The target is an outer membrane protein beta-barrel domain-containing protein from Alphaproteobacteria, possibly one domain of it.

Target sequence: MTRHAFAALAVSSAALALASTAQAQDGRFAVGAQVGTPGAGVQAQFALTDTVVLRGSYDMLRYDRDDTYDDVDYSAELEFNSPGAFIDLHPTGNALFVSAGAFFGDRSVNLDATPTGDTQIGSQTFTPAQIGNLTGTIELESTAPFVGIGFDNTFTTAGRWGFRLLAGAAFGDEPQVDLNASGGTLSNDPTFQQRLAEEEAQIQEDANDYDVLPVVQLGLNYRF

Starting binder: DEEYTEEELEEILKKKFKLIKKAAKIFIINYKEYKKEKKKIKKEYKKKGGGGNKKEYKAKIKAARMNFTIKILLNYLYLAYVLDNL

Computed backbone of the complex, before any changes:
């Protein structure tokens, strides 16, 4: 069982345990499903007070793409697993709420590229034979604090079904970019490695501009 | 079981929104400080020519983010407490 599957089972097990105790408390516990920019997922909510709702979630997004662009063959793999914990405040006691919390989880992008033409790496141009195969890894292993606003009538409607809409921002980590080359005639050459470090640093600087992640989610909840 | 006049309810709502605005201002201050700390860490890493310890760089960035997250949580928990007791 992978670490992500274990975390998903742990969150799911906690939700089931809370559901069992919430049945004794009538109407204070809910579970639901959601889709949005963090992916598709599940959540559990507990109405601590008329104003305060605690929320735990797990969202998953996986995307694989192979493509050829501008004489380079690409293979990209995205794997996002985003458990989260939030406090939703309903200041007027209706469906409107403000939210703060955090997403936790491992997010990675793996990129393989095989140049078929001369390619600039850092300040110098190299041939495909000199470069070989380029690999890039972008890792986000950290807490992403979140703030948002939304509508959630799960605990304010008379029925057991609630609808949820959330919009906000997660403040992601600076992506950690690692760039490597192998199988080329210069892949172990010190000058080539310096040019590769230059390219990695430029990609890292460009990636740092993507540290605010929009979050938009739609969900359907069942209140016990 | 609330026996408030319309004037009393309006005043309570004004207080609640004023508290939310204060929490938002505190969040913005904390976000600006977090950005400054990240820039400082990045500048130190670049000064070593990227040949510094990548693991140490990652650890410092993670620590700055955790500190920011804790500040968000504390600010928001205080907001939650005060809103619930109005």
């Amino acid at each position: 069982m992978t670490r992500h599957a274990f975390a998903a089972l742990a969150v799911s097990s906690a939700a089931l345990a809370l559901a069992s105790t919430a049945q004794a408390q009538d109407g204070r516990f809910a579970v639901g499903a959601q889709v949005g920019t963090p992916g598709a997922g599940v959540q559990a909510q507990f109405a601590l007070t008329d104003t305060v709702v605690l929320r735990g979630s797990y969202d998953m997004l996986r995307y694989d793409r192979d493509d050829t662009y501008d004489d380079v063959d690409y293979s990209a793999e995205l794997e996002f697993n985003s458990p989260g914990a939030f406090i939703d405040l309903h200041p007027t006691g209706n469906a409107l709420f403000v939210s703060a919390g955090a997403f936790f989880g491992d997010r990675s992008v793996n990129l393989d590229a095989t140049p078929t033409g001369d390619t600039q790496i850092g300040s110098q141009t190299f041939t495909p034979a000199q470069i070989g195969n380029l690999t890039g890894t972008i890792e986000l292993e950290s807490t992403a604090p979140f703030v948002g606003i939304g509508f959630d009538n799960t605990f304010t409607t008379a029925g057991r079904w609630g609808f949820r809409l959330l919009a906000g921002a997660a403040f992601g980590d600076e992506p950690q970019v690692d760039l490597n080359a192998s199988g080329g005639t210069l892949s172990n050459d010190p000058t080539f490695q310096q040019r590769l470090a230059e390219e990695e640093a430029q990609i890292q600087e460009d990636a740092n501009d993507y540290d605010v992640l929009p979050v938009v989610q739609l969900g359907l909840n069942y209140r016990f | 079981d609330e026996e408030y006049t319309e004037e009393e309810l309006e005043e309570i709502l004004k207080k609640k929104f004023k508290l939310i605005k204060k929490a938002a201002k505190i969040f913005i201050i904390n976000y600006k400080e977090y950005k400054k700390e990240k820039k400082k860490i990045k500048k130190e890493y670049k000064k070593k020519g990227g040949g510094g310890n990548k693991k140490e760089y990652k650890a410092k960035i993670k620590a700055a983010r955790m500190n920011f997250t804790i500040k968000i949580l504390l600010n928001y928990l205080y907001l939650a407490y005060v809103l619930d007791n109005l």

All structures and binding outcomes here are computed predictions, and none has been measured in an assay.

## Step 1: F68->I

Does F68->I improve predicted binding?

Result: No, it is a regression. F68, in the binder's second helix, packs against target F171. With isoleucine there, the complex cannot be modelled with confidence. Both residues are hydrophobic, so the ring's size and flat face probably matter. The starting design remains the current lead.

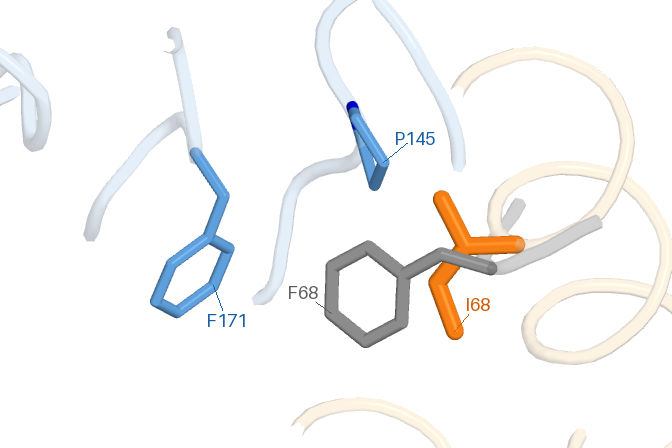
F68->I near target P145 and F171, with the old side chain gray, the new one orange and target residues blue. These views use one predicted model apiece and draw its polar contacts as dashes; the text counts only contacts that most of the models share.

## Step 2: Y31->F + K54->R

After Y31->F + K54->R, is the binder predicted to attach better?

Result: No, less well. In the first helix, F31 packs on target F171 as tyrosine did. In the second, K54 grazed target E200, while R54 grazes Q176, V177 and Q204. Binder Y76 also loses a hydrogen bond to the backbone of target A100. Neither substitution can be blamed separately, and both are dropped.

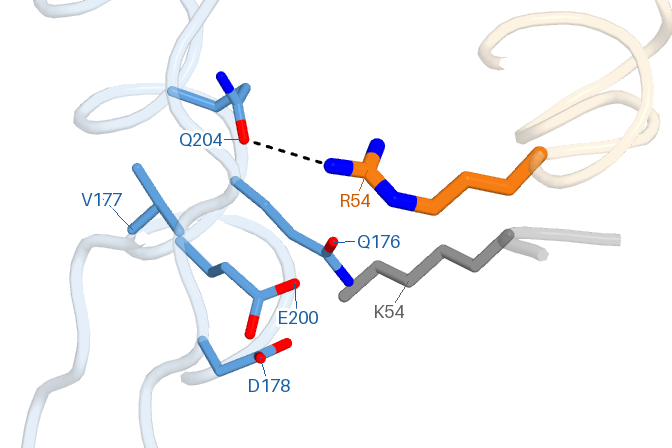
K54->R near target Q176, V177, E200 and Q204.

## Step 3: K54->W

What does K54->W do to predicted affinity?

Result: It leaves it about the same. A faint contact with target E200 gives way to an equally faint one with Q204. The large ring apparently finds little to pack against at this polar edge, and K54 stays.

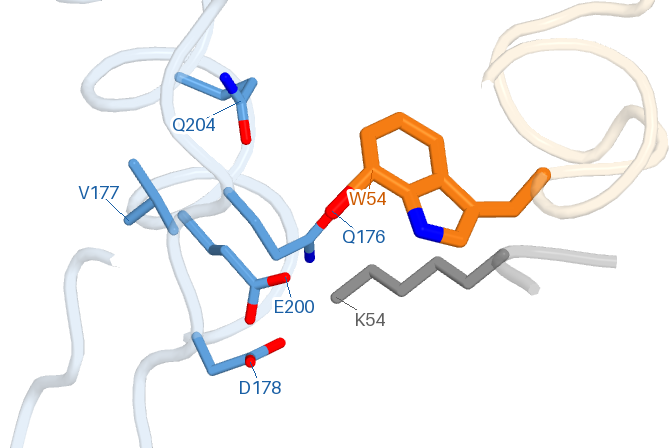
K54->W near target E200 and Q204.

## Step 4: Y34->D

Is Y34->D expected to increase affinity?

Result: No, a decrease is expected. Y34, in the first helix, just brushes target G172, and aspartate makes no lasting contact. Binder K38 switches its salt bridge from target D211 to D173, while binder Y57 and Y76 each lose a hydrogen bond. A short, negative side chain may be a poor match for a target loop carrying D173 and E174. The current lead keeps Y34.

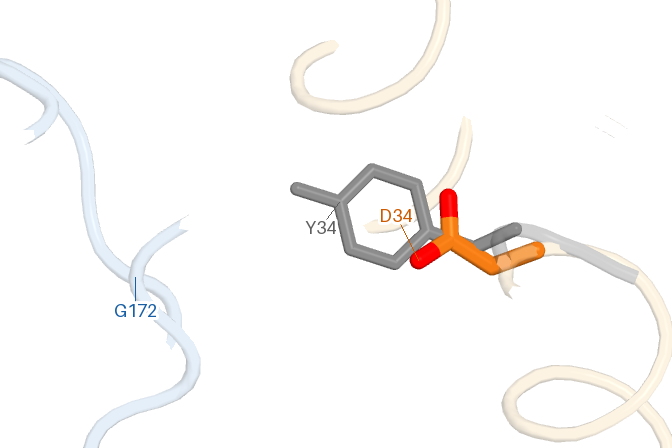
Y34->D near target G172.

## Step 5: A80->R

Does A80->R cost anything in predicted binding?

Result: Yes, binding weakens. A80, late in the second helix, packs against L89 on a target strand. Arginine leaves the binder without a reliable placement, plausibly because a long, charged side chain fits badly against that leucine. A80 is retained.

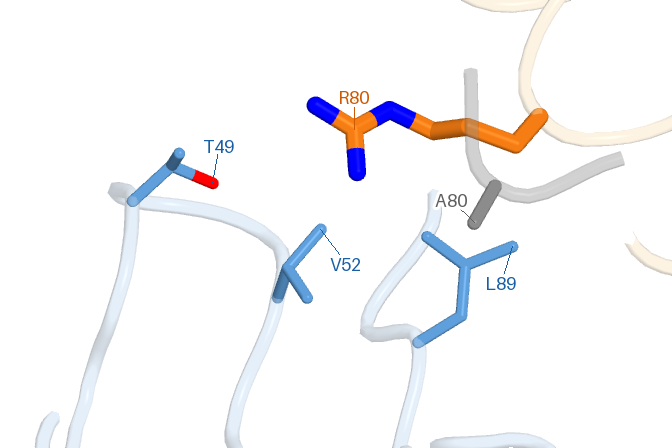
A80->R near target T49, V52 and L89.

## Step 6: I20->H + Y76->V

Is I20->H + Y76->V worth synthesizing for tighter binding?

Result: No, it is predicted to bind worse. I20, in the first helix, packs on target P91. Y76, in the second, covers target I87, L89, V98, S99 and A100 and hydrogen-bonds to their strands' backbone. The variant yields no trustworthy model of the complex. Histidine may be too polar or valine too short, but the pair cannot tell us which. Neither is kept.

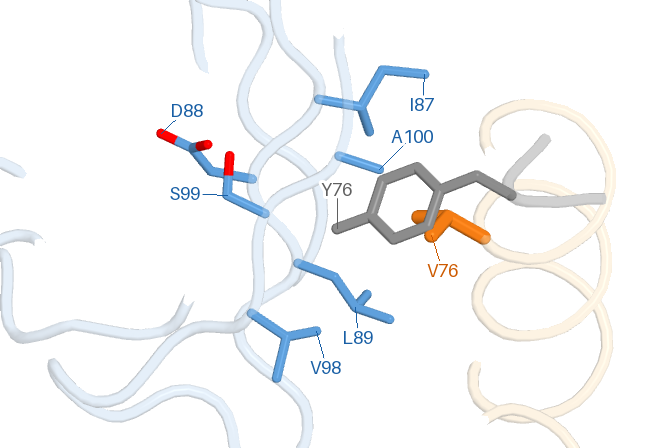
Y76->V near target I87, L89, V98, S99 and A100.

## Step 7: K58->R

Does the K58->R variant represent an improvement in modelled binding?

Result: Yes, an improvement. K58, in the second helix, packs against target Q176. Arginine preserves that packing and adds a hydrogen bond to Q176, and binder K62 gains a salt bridge to target E141. Arginine's longer reach and extra hydrogen-bond donors likely suit this polar surface. The variant becomes the current lead.

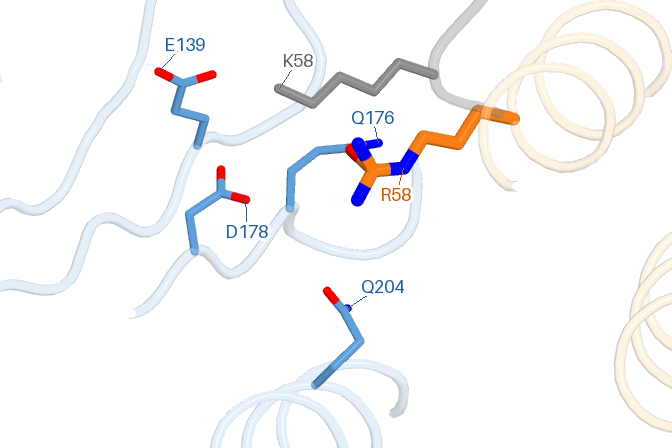
K58->R near target E139, Q176, D178 and Q204.

## Step 8: G51->Q

Is the binder expected to attach better after G51->Q?

Result: No, about as before. Position 51 lies in the loop between the binder's helices, where neither glycine nor glutamine keeps any steady contact with the target. G51 stays.

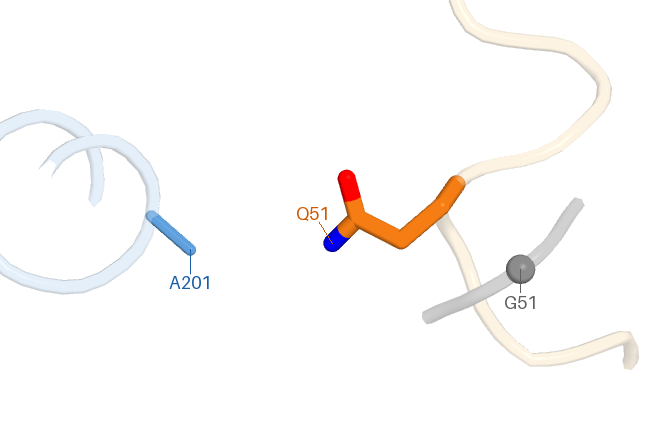
G51->Q near target A201.

## Step 9: K16->D

How does K16->D affect predicted affinity?

Result: It reduces it sharply. K16, in the first helix, hydrogen-bonds to the backbone of P91 in a target loop. With aspartate, no dependable binding arrangement emerges. Proline's backbone can only accept a hydrogen bond, so a short acidic side chain is unlikely to replace lysine as its partner. K16 is retained.

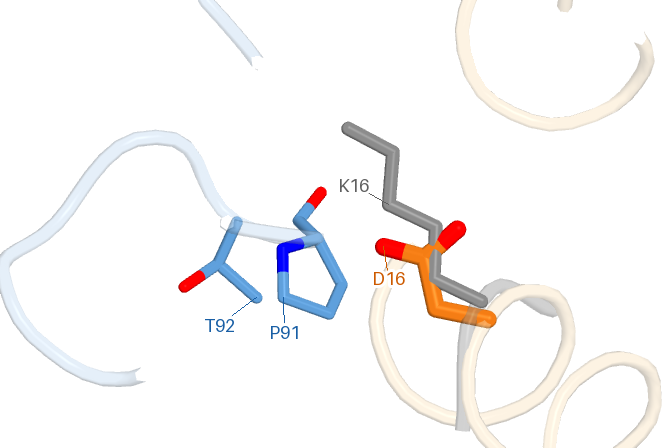
K16->D near target P91 and T92.

## Step 10: K42->R + T69->N

Is K42->R + T69->N expected to raise affinity?

Result: No, a decrease is expected. R42, in the first helix, keeps lysine's salt bridge to target E174 and adds packing and a backbone hydrogen bond at N208. N69, in the second, packs on target P145 as threonine did. Binder R58 gains a salt bridge to target D178, while K62 loses its bridge to E141. These contacts do not explain the decline, though asparagine may be too polar beside the proline. Both substitutions are discarded.

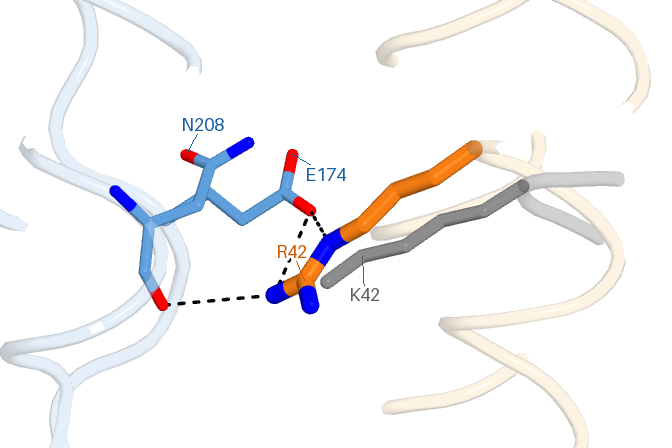
K42->R near target E174 and N208.

## Step 11: Y34->W + Y76->M

Does Y34->W + Y76->M cost any predicted binding?

Result: No, it gains binding. Where Y34 only brushed target G172, W34 packs on both G172 and F171. M76 gives up tyrosine's backbone hydrogen bonds but still covers target I87, L89, V98, S99 and A100, suggesting that nonpolar coverage is what this patch needs. Binder K38 gains a salt bridge to target D173, and binder D84 shifts its hydrogen bond from target T49 to T51. The credit belongs to the pair, and both join R58 in the current lead.

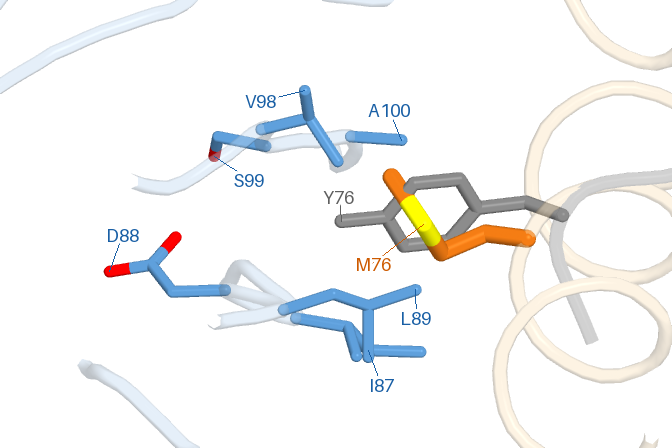
Y76->M near target I87, L89, V98, S99 and A100.

## Step 12: F27->L + K35->L

Would F27->L + K35->L be worth making if the goal is tighter binding?

Result: No, the prediction is weaker binding. Both positions lie in the first helix. F27 packs on target V147 and F171, whereas leucine reaches only V147. K35 forms a salt bridge with target D211, which an uncharged leucine cannot. Either loss could explain the decline, and the current lead is unchanged.

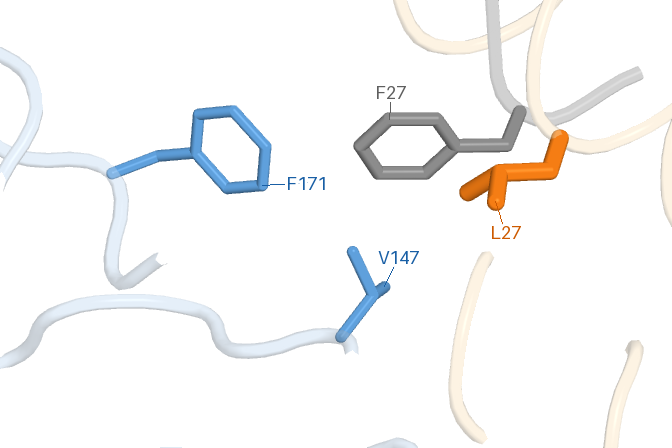
F27->L near target V147 and F171.

## Step 13: R65->N

Is R65->N an improvement in computed binding?

Result: No, a regression. R65, midway along the second helix, forms salt bridges with target E141 and D173, packs on P145 and hydrogen-bonds to the T143 backbone. Asparagine keeps the last two contacts but loses both bridges. Binder K42 and R58 find new acidic partners, apparently without making up the difference. A long, positive side chain seems to suit this spot, and R65 stays.

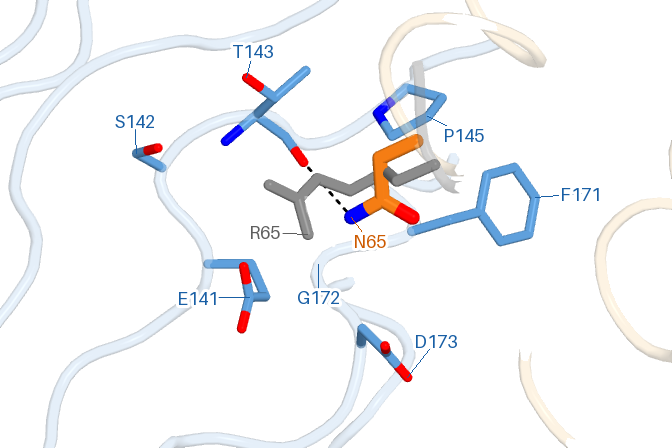
R65->N near target E141, T143, P145 and D173.

## Step 14: L13->F

Does the binder attach better in the prediction after L13->F?

Result: No, much as before. L13, in the first helix, packs on T92 in a target loop, while phenylalanine makes no persistent contact. Binder Y57 also loses its hydrogen bond to target E174. Neither contact appears essential, and the current lead keeps L13.

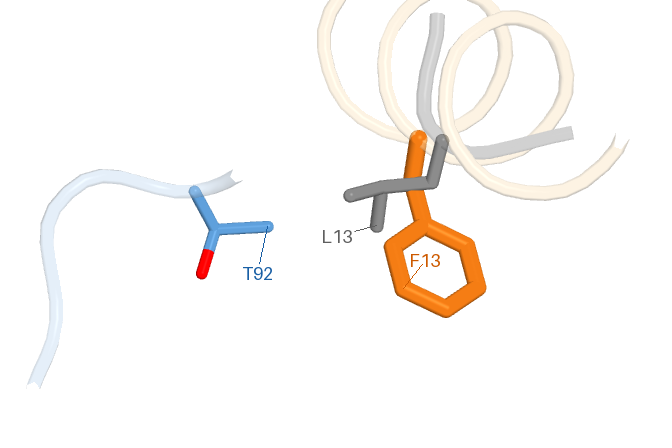
L13->F near target T92.

## Step 15: T69->L

What does T69->L do to modelled affinity?

Result: It raises it. T69, in the second helix, packs on target P145, and leucine extends that packing to A102. A larger, nonpolar side chain probably fits these two strand residues better, and leucine also favors helices more than threonine does. The gain comes even though binder W34 loses contact with target G172. L69 enters the current lead.

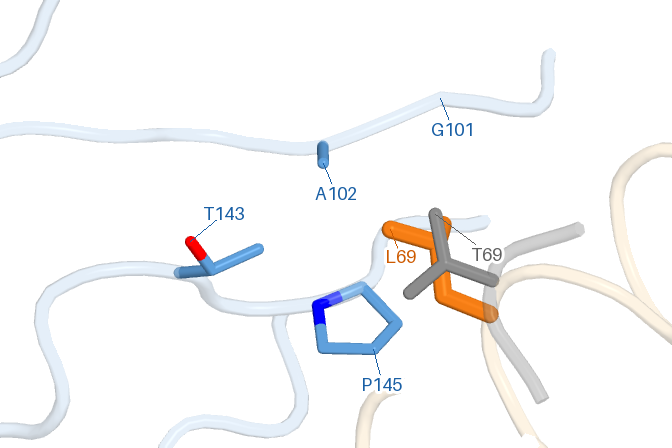
T69->L near target A102 and P145.

## Step 16: A80->N + D84->A

Is A80->N + D84->A expected to increase affinity?

Result: No, little change is expected. Near the end of the second helix, N80 packs on target L89 as alanine did, while A84 loses aspartate's hydrogen bond to target T51. Unless the two effects cancel, that bond contributes little, and position 80 tolerates a modest polar residue despite its poor showing with arginine. Neither substitution is adopted.

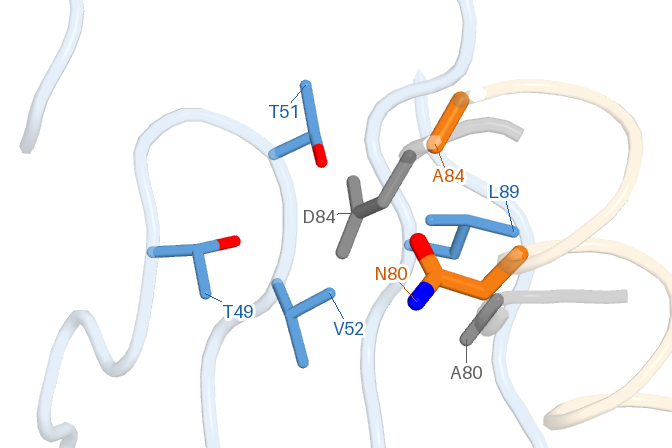
A80->N + D84->A near target T49, T51, V52 and L89.

## The final design

The best design carries Y34->W + K58->R + T69->L + Y76->M. It is predicted to bind far better than the starting binder, with a confidently modelled interface.

Final binder: DEEYTEEELEEILKKKFKLIKKAAKIFIINYKEWKKEKKKIKKEYKKKGGGGNKKEYRAKIKAARMNFLIKILLNMLYLAYVLDNL

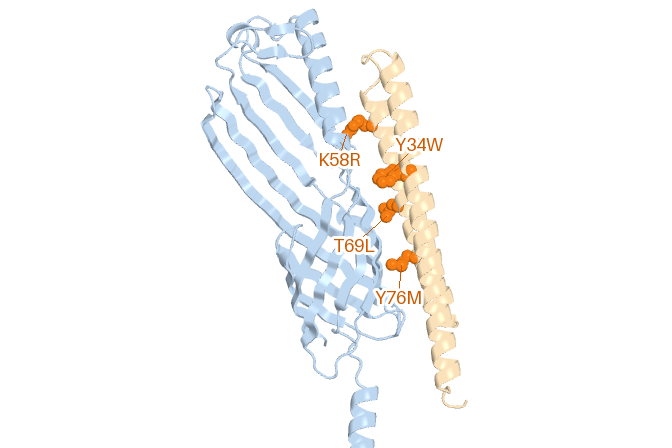
The whole final complex, with the target pale blue, the binder pale orange and side chains that differ from the start as orange spheres.

## What this target wants

The predictions favor broad nonpolar packing along the target's strands. Binder L69 meets target A102 and P145, while M76 covers the patch from I87 and L89 to V98, S99 and A100, with a small A80 alongside. Around target F171, they favor aromatic rings at binder positions 27, 31, 34 and 68, with the most direct evidence for F68.

At the polar margins, they favor long, positive side chains. Binder K16 bonds to the target's P91 backbone, R65 pairs with target E141, and R58 rests on target Q176, hydrogen-bonding to Q204 in the final model. Binder K35 and K38 pair with target D211 and D173.

The predictions argue against aspartate at binder positions 16 and 34, asparagine at 65, isoleucine at 68 and arginine at 80. Valine at 76, asparagine at 69 and leucine at 27 are also suspect, though each was tried only alongside another substitution. Binder positions 13, 51, 54 and 84 appear more forgiving, but no substitution tried there brings a predicted gain.